Designing a minibinder against a Haliea stress-response A/B barrel protein

The starting design was a 73-residue minibinder that laid four strands against a largely helical patch on a stress-response A/B barrel domain-containing protein from Haliea. All structures and outcomes described here came from computation, and none from experiment.

Target sequence: MSICETLQIHLKPGADAAQADAAIRSQLAGTTGLQSWHVGLNLEGCWGAGQLTVDLLREADSADRPIDFSGVPGFERTDGVQYQTIEQGLREPDIQGGIWRTLMLQIRDGAAAEEVAKFEQETLGMPRYMRGIRNWRLGRVTSPGTHWTHVWQQEYTTINDLMGEYLLHPYHWGWVDRRFDPEFPEVWVVDTGLCHAFCPLESTIVGRD

Starting binder: MKILKKEPTIAKRGRKLYEILLIEVDVDLTEEQYEKLKKLAEESGNLYVFPTDEPGKYTIIQFNPIDLSKLEN

Here is the predicted structure of the unmutated complex.
């Protein structure tokens, strides 16, 4: 059984992110118990995120041991989760190059289960309307020691499909965004503290598990 | 043309409110007709036309901004 893991790598102020990127890649290439991995330098416009995004597909018998990145130049901390995919879709299963986007979010403690289910279904409905979402997955966090409850990830072929169509689409505004807005308390299910990260996609990550 | 879905909602961006109506339609459009419809919708200022993931099915989104800046003058 494979375990999905996504990590934000936070570096000390002034650290060389390209040097850290190279070091992380070298370390992962030598790490046993990984079925696959992806590393990307986070682009301008991320918030609540580190300088790099790391995605791992781990063998279950090794997944309970954290990977120690303390030897990476400039390393400060990780902010990451292991998760189980609720649902995923593949419109373009062999992307070579593009944008990998990760949203980590927390369902707030008082949210009704029915409203959480609606949030999940409305989120999974986005690819029907935003065709720039080439591949996607929504996961529930399974690892302890984190406040994150969900991971929403997408693959795009261009940055404008994310920064233009996805973020500005009226379906996103009308059915999804209200779940994140405390001025809609009857429908507010998501805490406003988010991790919004995006980085270059080297090759398709979704659907490897 | 058939109307497949009609859903109203309210959205907010910062201090701006929007009434949104999402309409899904099943209609045979050539690519030229689609581009013309998209252009006409853009000229209206409050209609947006998007293809869906199914051929022949399109989303028409009408939204009406409620401009609260007039209350702040």
């Amino acid at each position: 059984m494979s375990i999905c893991e996504t990590l934000q790598i936070h570096l000390k102020p002034g650290a060389d992110a390209a040097q850290a990127d190279a070091a992380i890649r070298s370390q992962l290439a030598g790490t046993t118990g990984l079925q696959s991995w992806h590393v990307g330098l986070n682009l301008e416009g991320c918030w609540g995120a580190g300088q790099l995004t790391v995605d791992l597909l781990r063998e279950a018998d090794s997944a309970d041991r954290p990977i120690d990145f303390s030897g990476v130049p400039g390393f400060e901390r990780t902010d990451g989760v292991q998760y189980q995919t609720i649902e995923q879709g593949l419109r373009e299963p062999d992307i070579q190059g593009g944008i990998w986007r990760t949203l980590m979010l927390q369902i707030r403690d008082g949210a009704a289960a029915e409203e959480v289910a609606k949030f999940e279904q409305e989120t999974l409905g986005m690819p029907r309307y935003m065709r720039g979402i080439r591949n996607w997955r929504l996961g529930r966090v399974t690892s302890p020691g984190t406040h994150w409850t969900h991971v929403w990830q997408q693959e795009y072929t261009t940055i404008n499909d994310l920064m233009g169509e996805y973020l500005l689409h009226p379906y996103h505004w009308g059915w999804v965004d209200r779940r994140f807005d405390p001025e809609f308390p009857e429908v507010w299910v998501v805490d406003t503290g988010l991790c919004h990260a995006f980085c270059p996609l080297e090759s398709t990550i979704v659907g490897r598990d | 043309m058939k109307i497949l879905k009609k859903e109203p909602t309210i959205a907010k961006r910062g201090r701006k409110l929007y009434e949104i109506l999402l309409i899904e339609v099943d209609v045979d459009l050539t690519e030229e007709q689609y581009e013309k419809l998209k252009k006409l919708a853009e000229e209206s200022g409050n209609l947006y036309v998007f293809p869906t993931d199914e051929p022949g099915k399109y989303t028409i989104i009408q939204f009406n901004p409620i401009d609260l800046s007039k209350l702040e003058n």

At the center, binder Ile20, Leu22, Ile61 and Phe63 covered a surface of rings formed by target Tyr129, Pro170, Tyr171 and Trp175. On one flank, binder Glu24, Asp53 and Glu54 formed salt bridges with target Arg128. On the other, the binder's first strand ran past target Trp175 and Trp173, and its Lys12 paired with target Asp181 and Glu183. Throughout, mutations are in the binder, and residues numbered above 73 belong to the target.

1. The binder was changed by Pro51Leu, and predicted binding was enhanced. In the third strand, proline had rested against target Arg131, whereas leucine only grazed Arg128, Tyr129 and Arg131. Nearby Glu54 gained packing against target Arg128, so the benefit may have come from the adjoining loop settling differently. This design became the parent sequence.

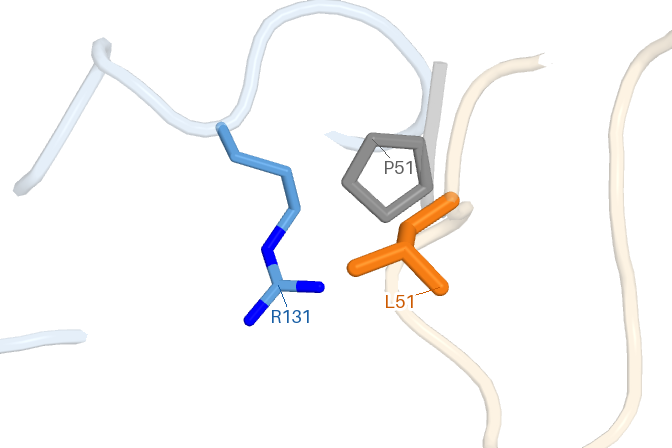
Pro51Leu beside target Arg131, with the old side chain in gray, the new one in orange and the target in blue. Throughout, dashed lines are the polar contacts of just the one model drawn; a bond that most other predictions lack is treated as absent in the text.

2. Under Glu7Val, Phe50Asn and Leu51Phe, predicted affinity moved downward. Val7 still touched target Trp175 but could not keep the glutamate's hydrogen bond. Asn50 gained a hydrogen bond to the backbone of target Tyr129, and Phe51 lay against Arg131. With gains and losses mixed, the contacts offered no clear explanation.

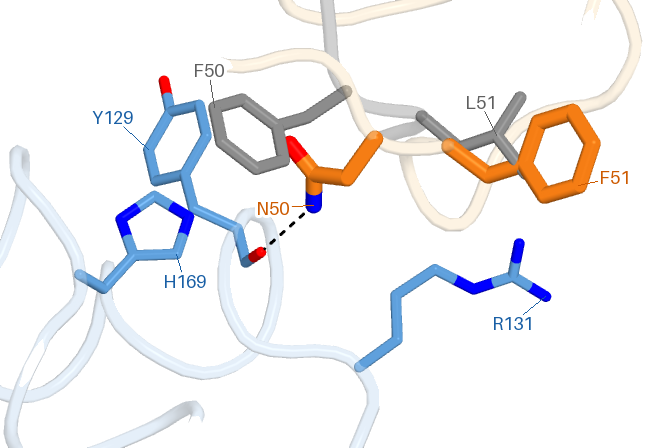
Leu51Phe and Phe50Asn with target Tyr129, Arg131 and His169.

3. For the binder carrying Ala11Gly, modelled association was disfavored relative to the parent sequence. The alanine methyl group on the first strand had touched target Trp173, and the mutant could not be placed reliably. Glycine removes that group and loosens the backbone, either of which may have mattered in this parent sequence.

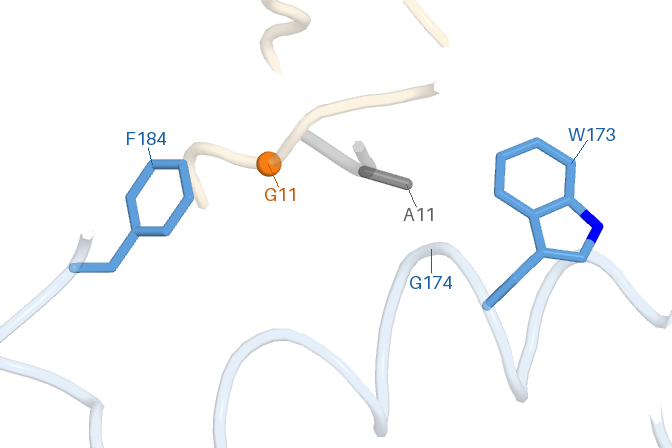
Ala11Gly with target Trp173, Gly174 and Phe184.

4. The binder bearing Arg13Tyr, Ile20Val and Ile61Val was predicted to stick worse than the parent sequence. Tyr13 kept contact with target Trp173 and reached Leu168, but gave up the salt bridge to Asp177. Val20 and Val61 still met target Trp175 and Pro170, respectively. The lost charge or the thinner hydrophobic cover could have been responsible.

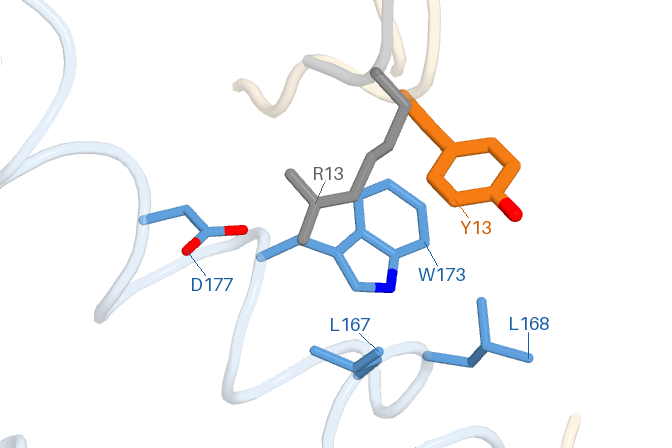
Arg13Tyr with target Leu167, Leu168, Trp173 and Asp177.

5. The mutations Glu7Tyr, Leu22Ile, Thr52Leu and Glu54Asp brought a large impairment in predicted binding. Previously, Glu7 and Leu22 had both met target Trp175, while loop residues Thr52 and Glu54 had engaged Arg128. No dependable complex emerged. Altered branching at the central position 22 may have spoiled the fit, although its effect was not isolated.

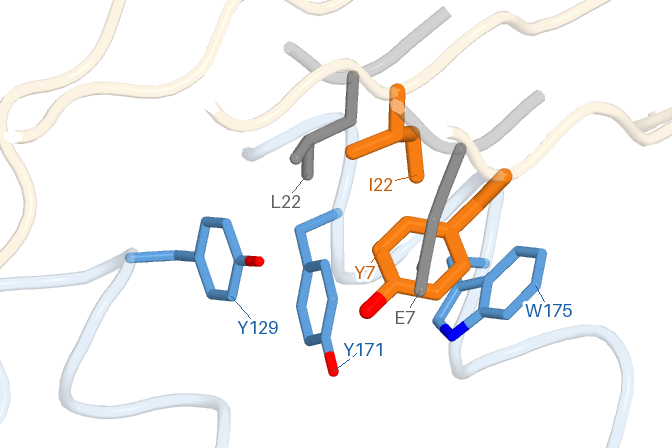
Leu22Ile and Glu7Tyr with target Tyr129, Tyr171 and Trp175.

6. Under Pro8Gly and Ala11Leu, computed affinity fell steeply. Pro8 had only brushed target Trp175, and Ala11 had sat against Trp173. The new arrangement was too uncertain to interpret, leaving a floppier first strand and crowding by leucine as possible causes.

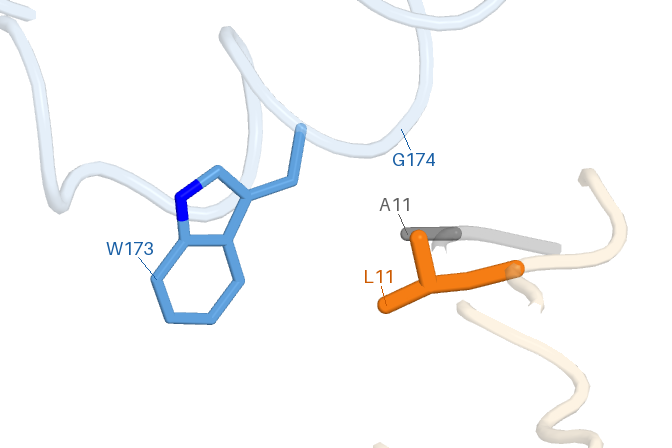
Ala11Leu with target Trp173 and Gly174.

7. With Asp53Tyr, Glu54Tyr and Phe63Tyr, predicted association was on par with the parent sequence. Both loop salt bridges to target Arg128 disappeared, as Tyr53 leaned on Arg91 and Tyr54 hardly reached Arg128. Tyr63 kept the contact with target Pro170. The loop charges thus seemed replaceable, perhaps because aromatic packing compensated. The mutations were not kept.

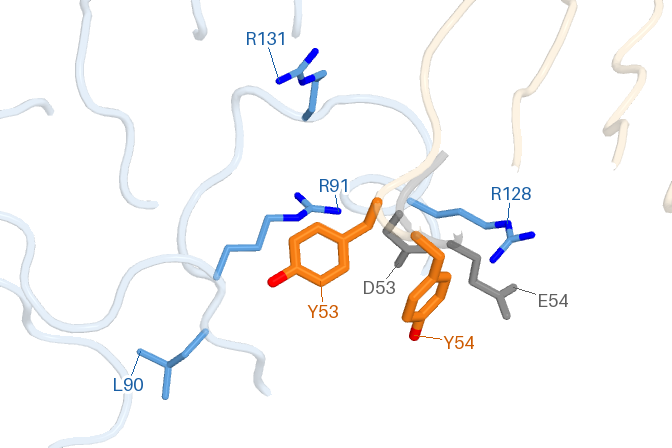
Asp53Tyr and Glu54Tyr with target Arg91, Arg128 and Arg131.

8. The binder bearing Lys5Ile, Thr9Ile and Ile10Tyr was expected to hold the target less well than the parent sequence. Position 5 lost its hydrogen bond to target Tyr129, Ile9 offered only packing where threonine had hydrogen-bonded to Gly174 and Arg178, and Tyr10 made weaker contact with Phe184. Binder Glu7 and Ala11 also lost their tryptophan contacts, suggesting a disturbance along the whole strand.

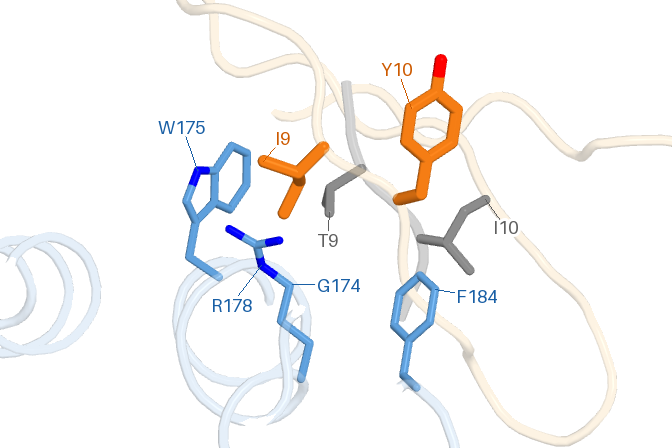
Thr9Ile and Ile10Tyr with target Gly174, Trp175, Arg178 and Phe184.

9. The binder was changed by Glu7Leu, Pro8Leu, Phe50Leu and Phe63Tyr, with no net effect on predicted binding. Leu50 settled against target His169 and Pro170, Tyr63 reached Trp173, and position 8 remained marginal. These gains may have offset the loss of Glu7's hydrogen bond to target Trp175 and Arg13's salt bridge to Asp177. The parent sequence was retained.

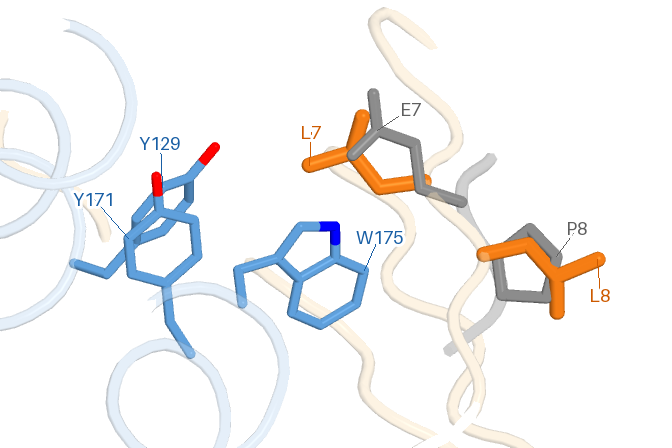
Glu7Leu and Pro8Leu with target Tyr129, Tyr171 and Trp175.

10. Under Glu7Asn, Arg13Ile, Asp53Leu and Ile61Ser, modelled affinity declined. The mutations removed partners for the charges of target Asp177 and Arg128, and put a small polar group where Ile61 had covered Pro170. Those losses may have added up, but no trustworthy structure was available to show the new contacts.

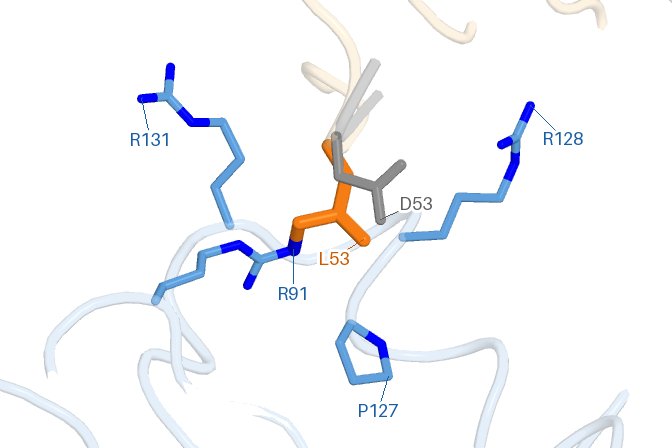
Asp53Leu with target Arg91, Pro127, Arg128 and Arg131.

11. For the binder carrying Thr9Val, Leu40Lys and Thr59Ala, predicted association was favored over the parent sequence. Val9 gave up threonine's hydrogen bonds and packed against target Trp175 and Arg178, plausibly suiting the indole ring and the arginine's hydrocarbon stem. Ala59 still touched target Tyr129, while Lys40, in the binder's helix, made no lasting contact. Binder Tyr48 gained packing against Pro170 and Trp173, and Ala11 left Trp173. No single mutation could be credited, and all three entered the parent sequence.

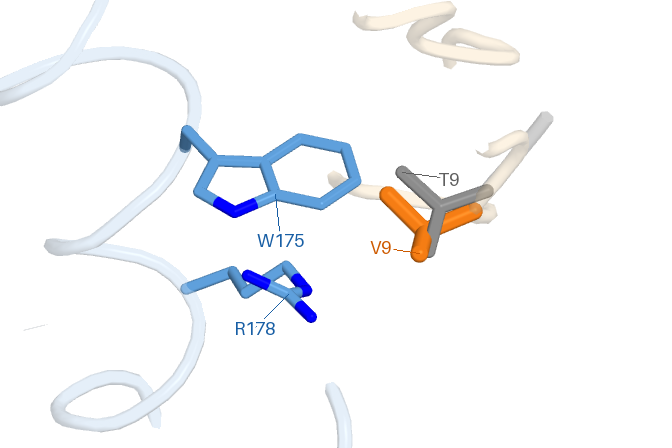
Thr9Val with target Trp175 and Arg178, the old binder superimposed on the new pose.

12. The binder bearing Pro8Ala and Ile20Tyr was predicted to stick better than the parent sequence. On the second strand, Ile20 had met only target Trp175, whereas the tyrosine spanned Trp173, Gly174 and Trp175. Ala8 scarcely touched the target, but Lys5 and Glu7 formed hydrogen bonds to Tyr129 and Trp175. Broader packing or a strand relieved of proline may have helped. Both mutations were carried forward.

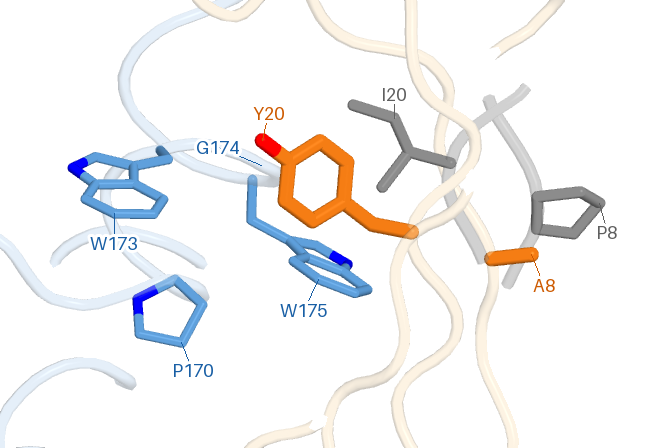
Ile20Tyr and Pro8Ala with target Pro170, Trp173, Gly174 and Trp175.

13. The mutations Tyr20Ile, Leu22Ile and Ala59Glu severely impaired computed binding. The old residues had covered the target's aromatic center, and the mutant found no convincing placement. Since isoleucine had served at position 20 before, the likelier causes were the reshaped position 22 or the charge introduced beside target Tyr129.

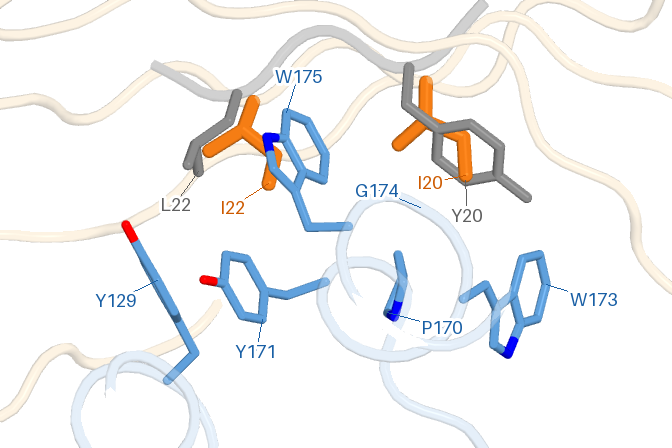
Tyr20Ile and Leu22Ile with target Tyr129, Tyr171, Trp173 and Trp175.

14. Under Glu7Pro, Leu21Val, Leu22Pro and Phe50Leu, predicted affinity dropped sharply. Glu7 had hydrogen-bonded to target Trp175, Leu22 had met Tyr129, Tyr171 and Trp175, and Phe50 had touched Tyr129 and His169. The new complex was unresolved. Proline lacks the amide hydrogen used in strand pairing, so the sheet itself may have suffered.

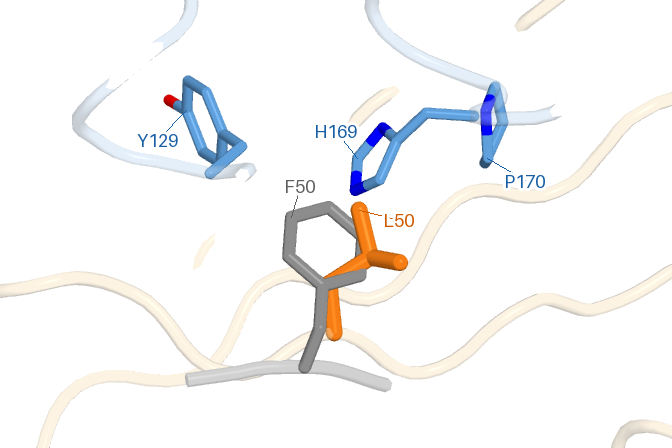
Phe50Leu with target Tyr129, His169 and Pro170.

15. With Glu7Arg, Leu21Phe and Ala59Arg, modelled association was strongly disfavored relative to the parent sequence. Glu7 had accepted a hydrogen bond from target Trp175, Leu21 had been peripheral, and Ala59 had fitted against Tyr129. The new contacts could not be established, but a long cation at 59 plausibly fitted poorly so near target Arg128.

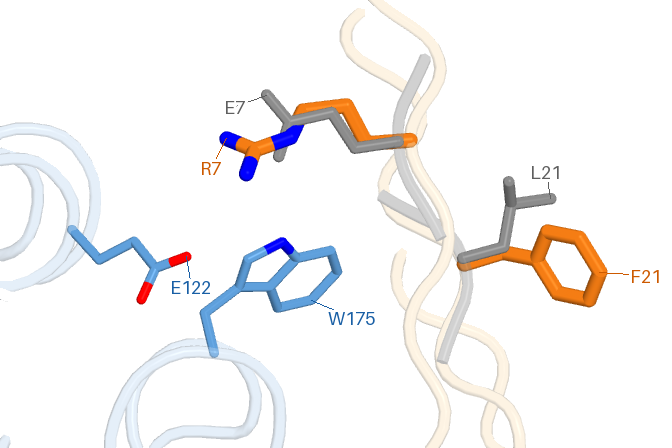
Glu7Arg and Leu21Phe with target Glu122 and Trp175.

16. The binder bearing Glu24Asp and Asp53Leu was predicted to stick far worse than the parent sequence. Asp24 preserved the contacts with target Arg128 and Tyr129. Leu53 packed against those residues but lost the salt bridges to Arg91 and Arg128 and the backbone hydrogen bond to Arg128. Unlike the tyrosine of design 7, it offered Arg91 nothing in exchange, which might explain the difference, though the shorter Asp24 could also have contributed.

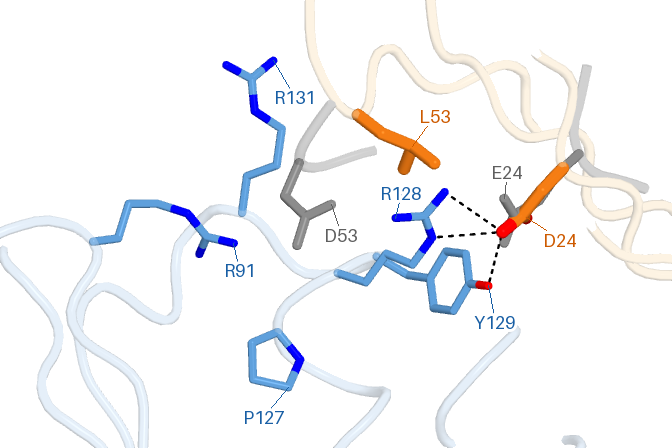
Asp53Leu and Glu24Asp with target Arg91, Arg128 and Tyr129.

17. The binder was changed by Ala11Gly, Tyr20Ile, Leu51Val and Gln62Glu, and an enhancement of predicted binding followed. Gly11 lost contact with target Gly174, Ile20 retreated to Trp175 alone, Val51 stayed on Arg131, and Glu62 had no stable target partner. Meanwhile, binder Tyr48 and Phe63 gained packing against Trp173. Smaller neighbors may have made room for these rings, which could explain why Gly11 fared differently than in design 3. All four mutations were carried forward.

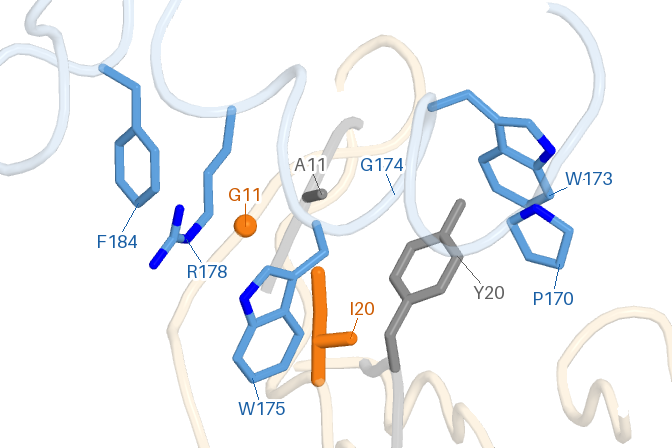
Tyr20Ile and Ala11Gly with target Trp173, Gly174, Trp175 and Phe184.

18. Under Val9Ile, Gly11Arg, Lys12Tyr and Thr52Asn, computed affinity moved downward. Ile9 added contact with target Gly174, and Arg11 engaged Trp173, Arg178 and Asp181. However, Tyr12 could not keep lysine's salt bridges to Asp181 and Glu183, Asn52 left Arg128, and binder Asp53 lost its bridge to that arginine. Losses on both flanks probably outweighed the additions.

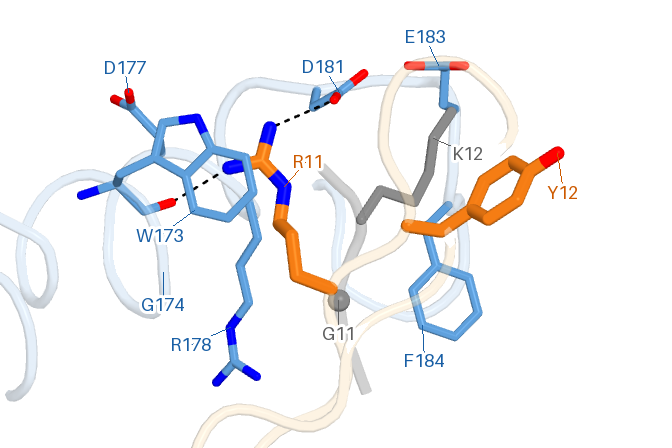
Gly11Arg and Lys12Tyr with target Trp173, Arg178, Asp181, Glu183 and Phe184.

Design 17 was the best overall, with a confidently modelled interface and far better predicted binding than the start. It carried Pro8Ala, Thr9Val, Ala11Gly, Leu40Lys, Pro51Val, Thr59Ala and Gln62Glu, with position 20 back at isoleucine.

Final binder: MKILKKEAVIGKRGRKLYEILLIEVDVDLTEEQYEKLKKKAEESGNLYVFVTDEPGKYAIIEFNPIDLSKLEN

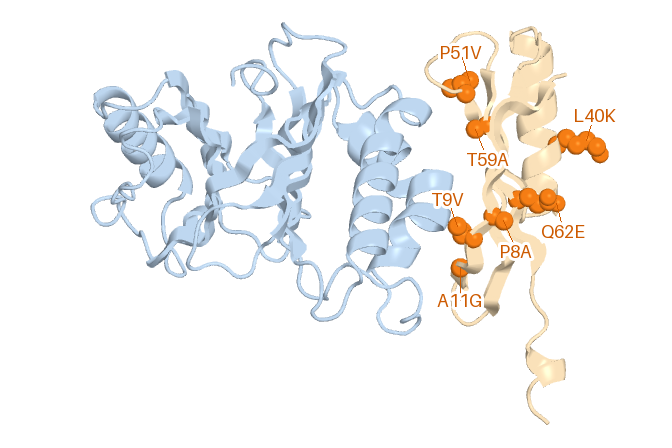
The final complex, with the target in pale blue, the binder in pale orange and side chains that differ from the start as orange spheres.

The predictions favored a hydrophobic center between charged flanks, although most mutations came in groups and the preferences of single positions remain inferences. Aliphatic Val9, Ile20 and Leu22 covered target Trp175. Aromatic Tyr48, Phe50 and Phe63, together with Ile61, covered the target stretch from His169 to Gly174, and a small Ala59 sat against Tyr129. On one flank, basic Lys12 met target Asp181 and Glu183 while Ile10 lay against Phe184. On the other, acidic Glu24, Asp53 and Glu54 surrounded target Arg128, though tyrosines at 53 and 54 were tolerated.

The predictions disfavored designs with isoleucine or proline at binder position 22, a charge at 59, leucine at 53, isoleucine at 9 or a bulky residue at 11. Glycine at 11 was favored only alongside other changes. Overall, they favored compact side chains and aromatic rings fitted together over the target's ring-rich center, with complementary charges kept at either side.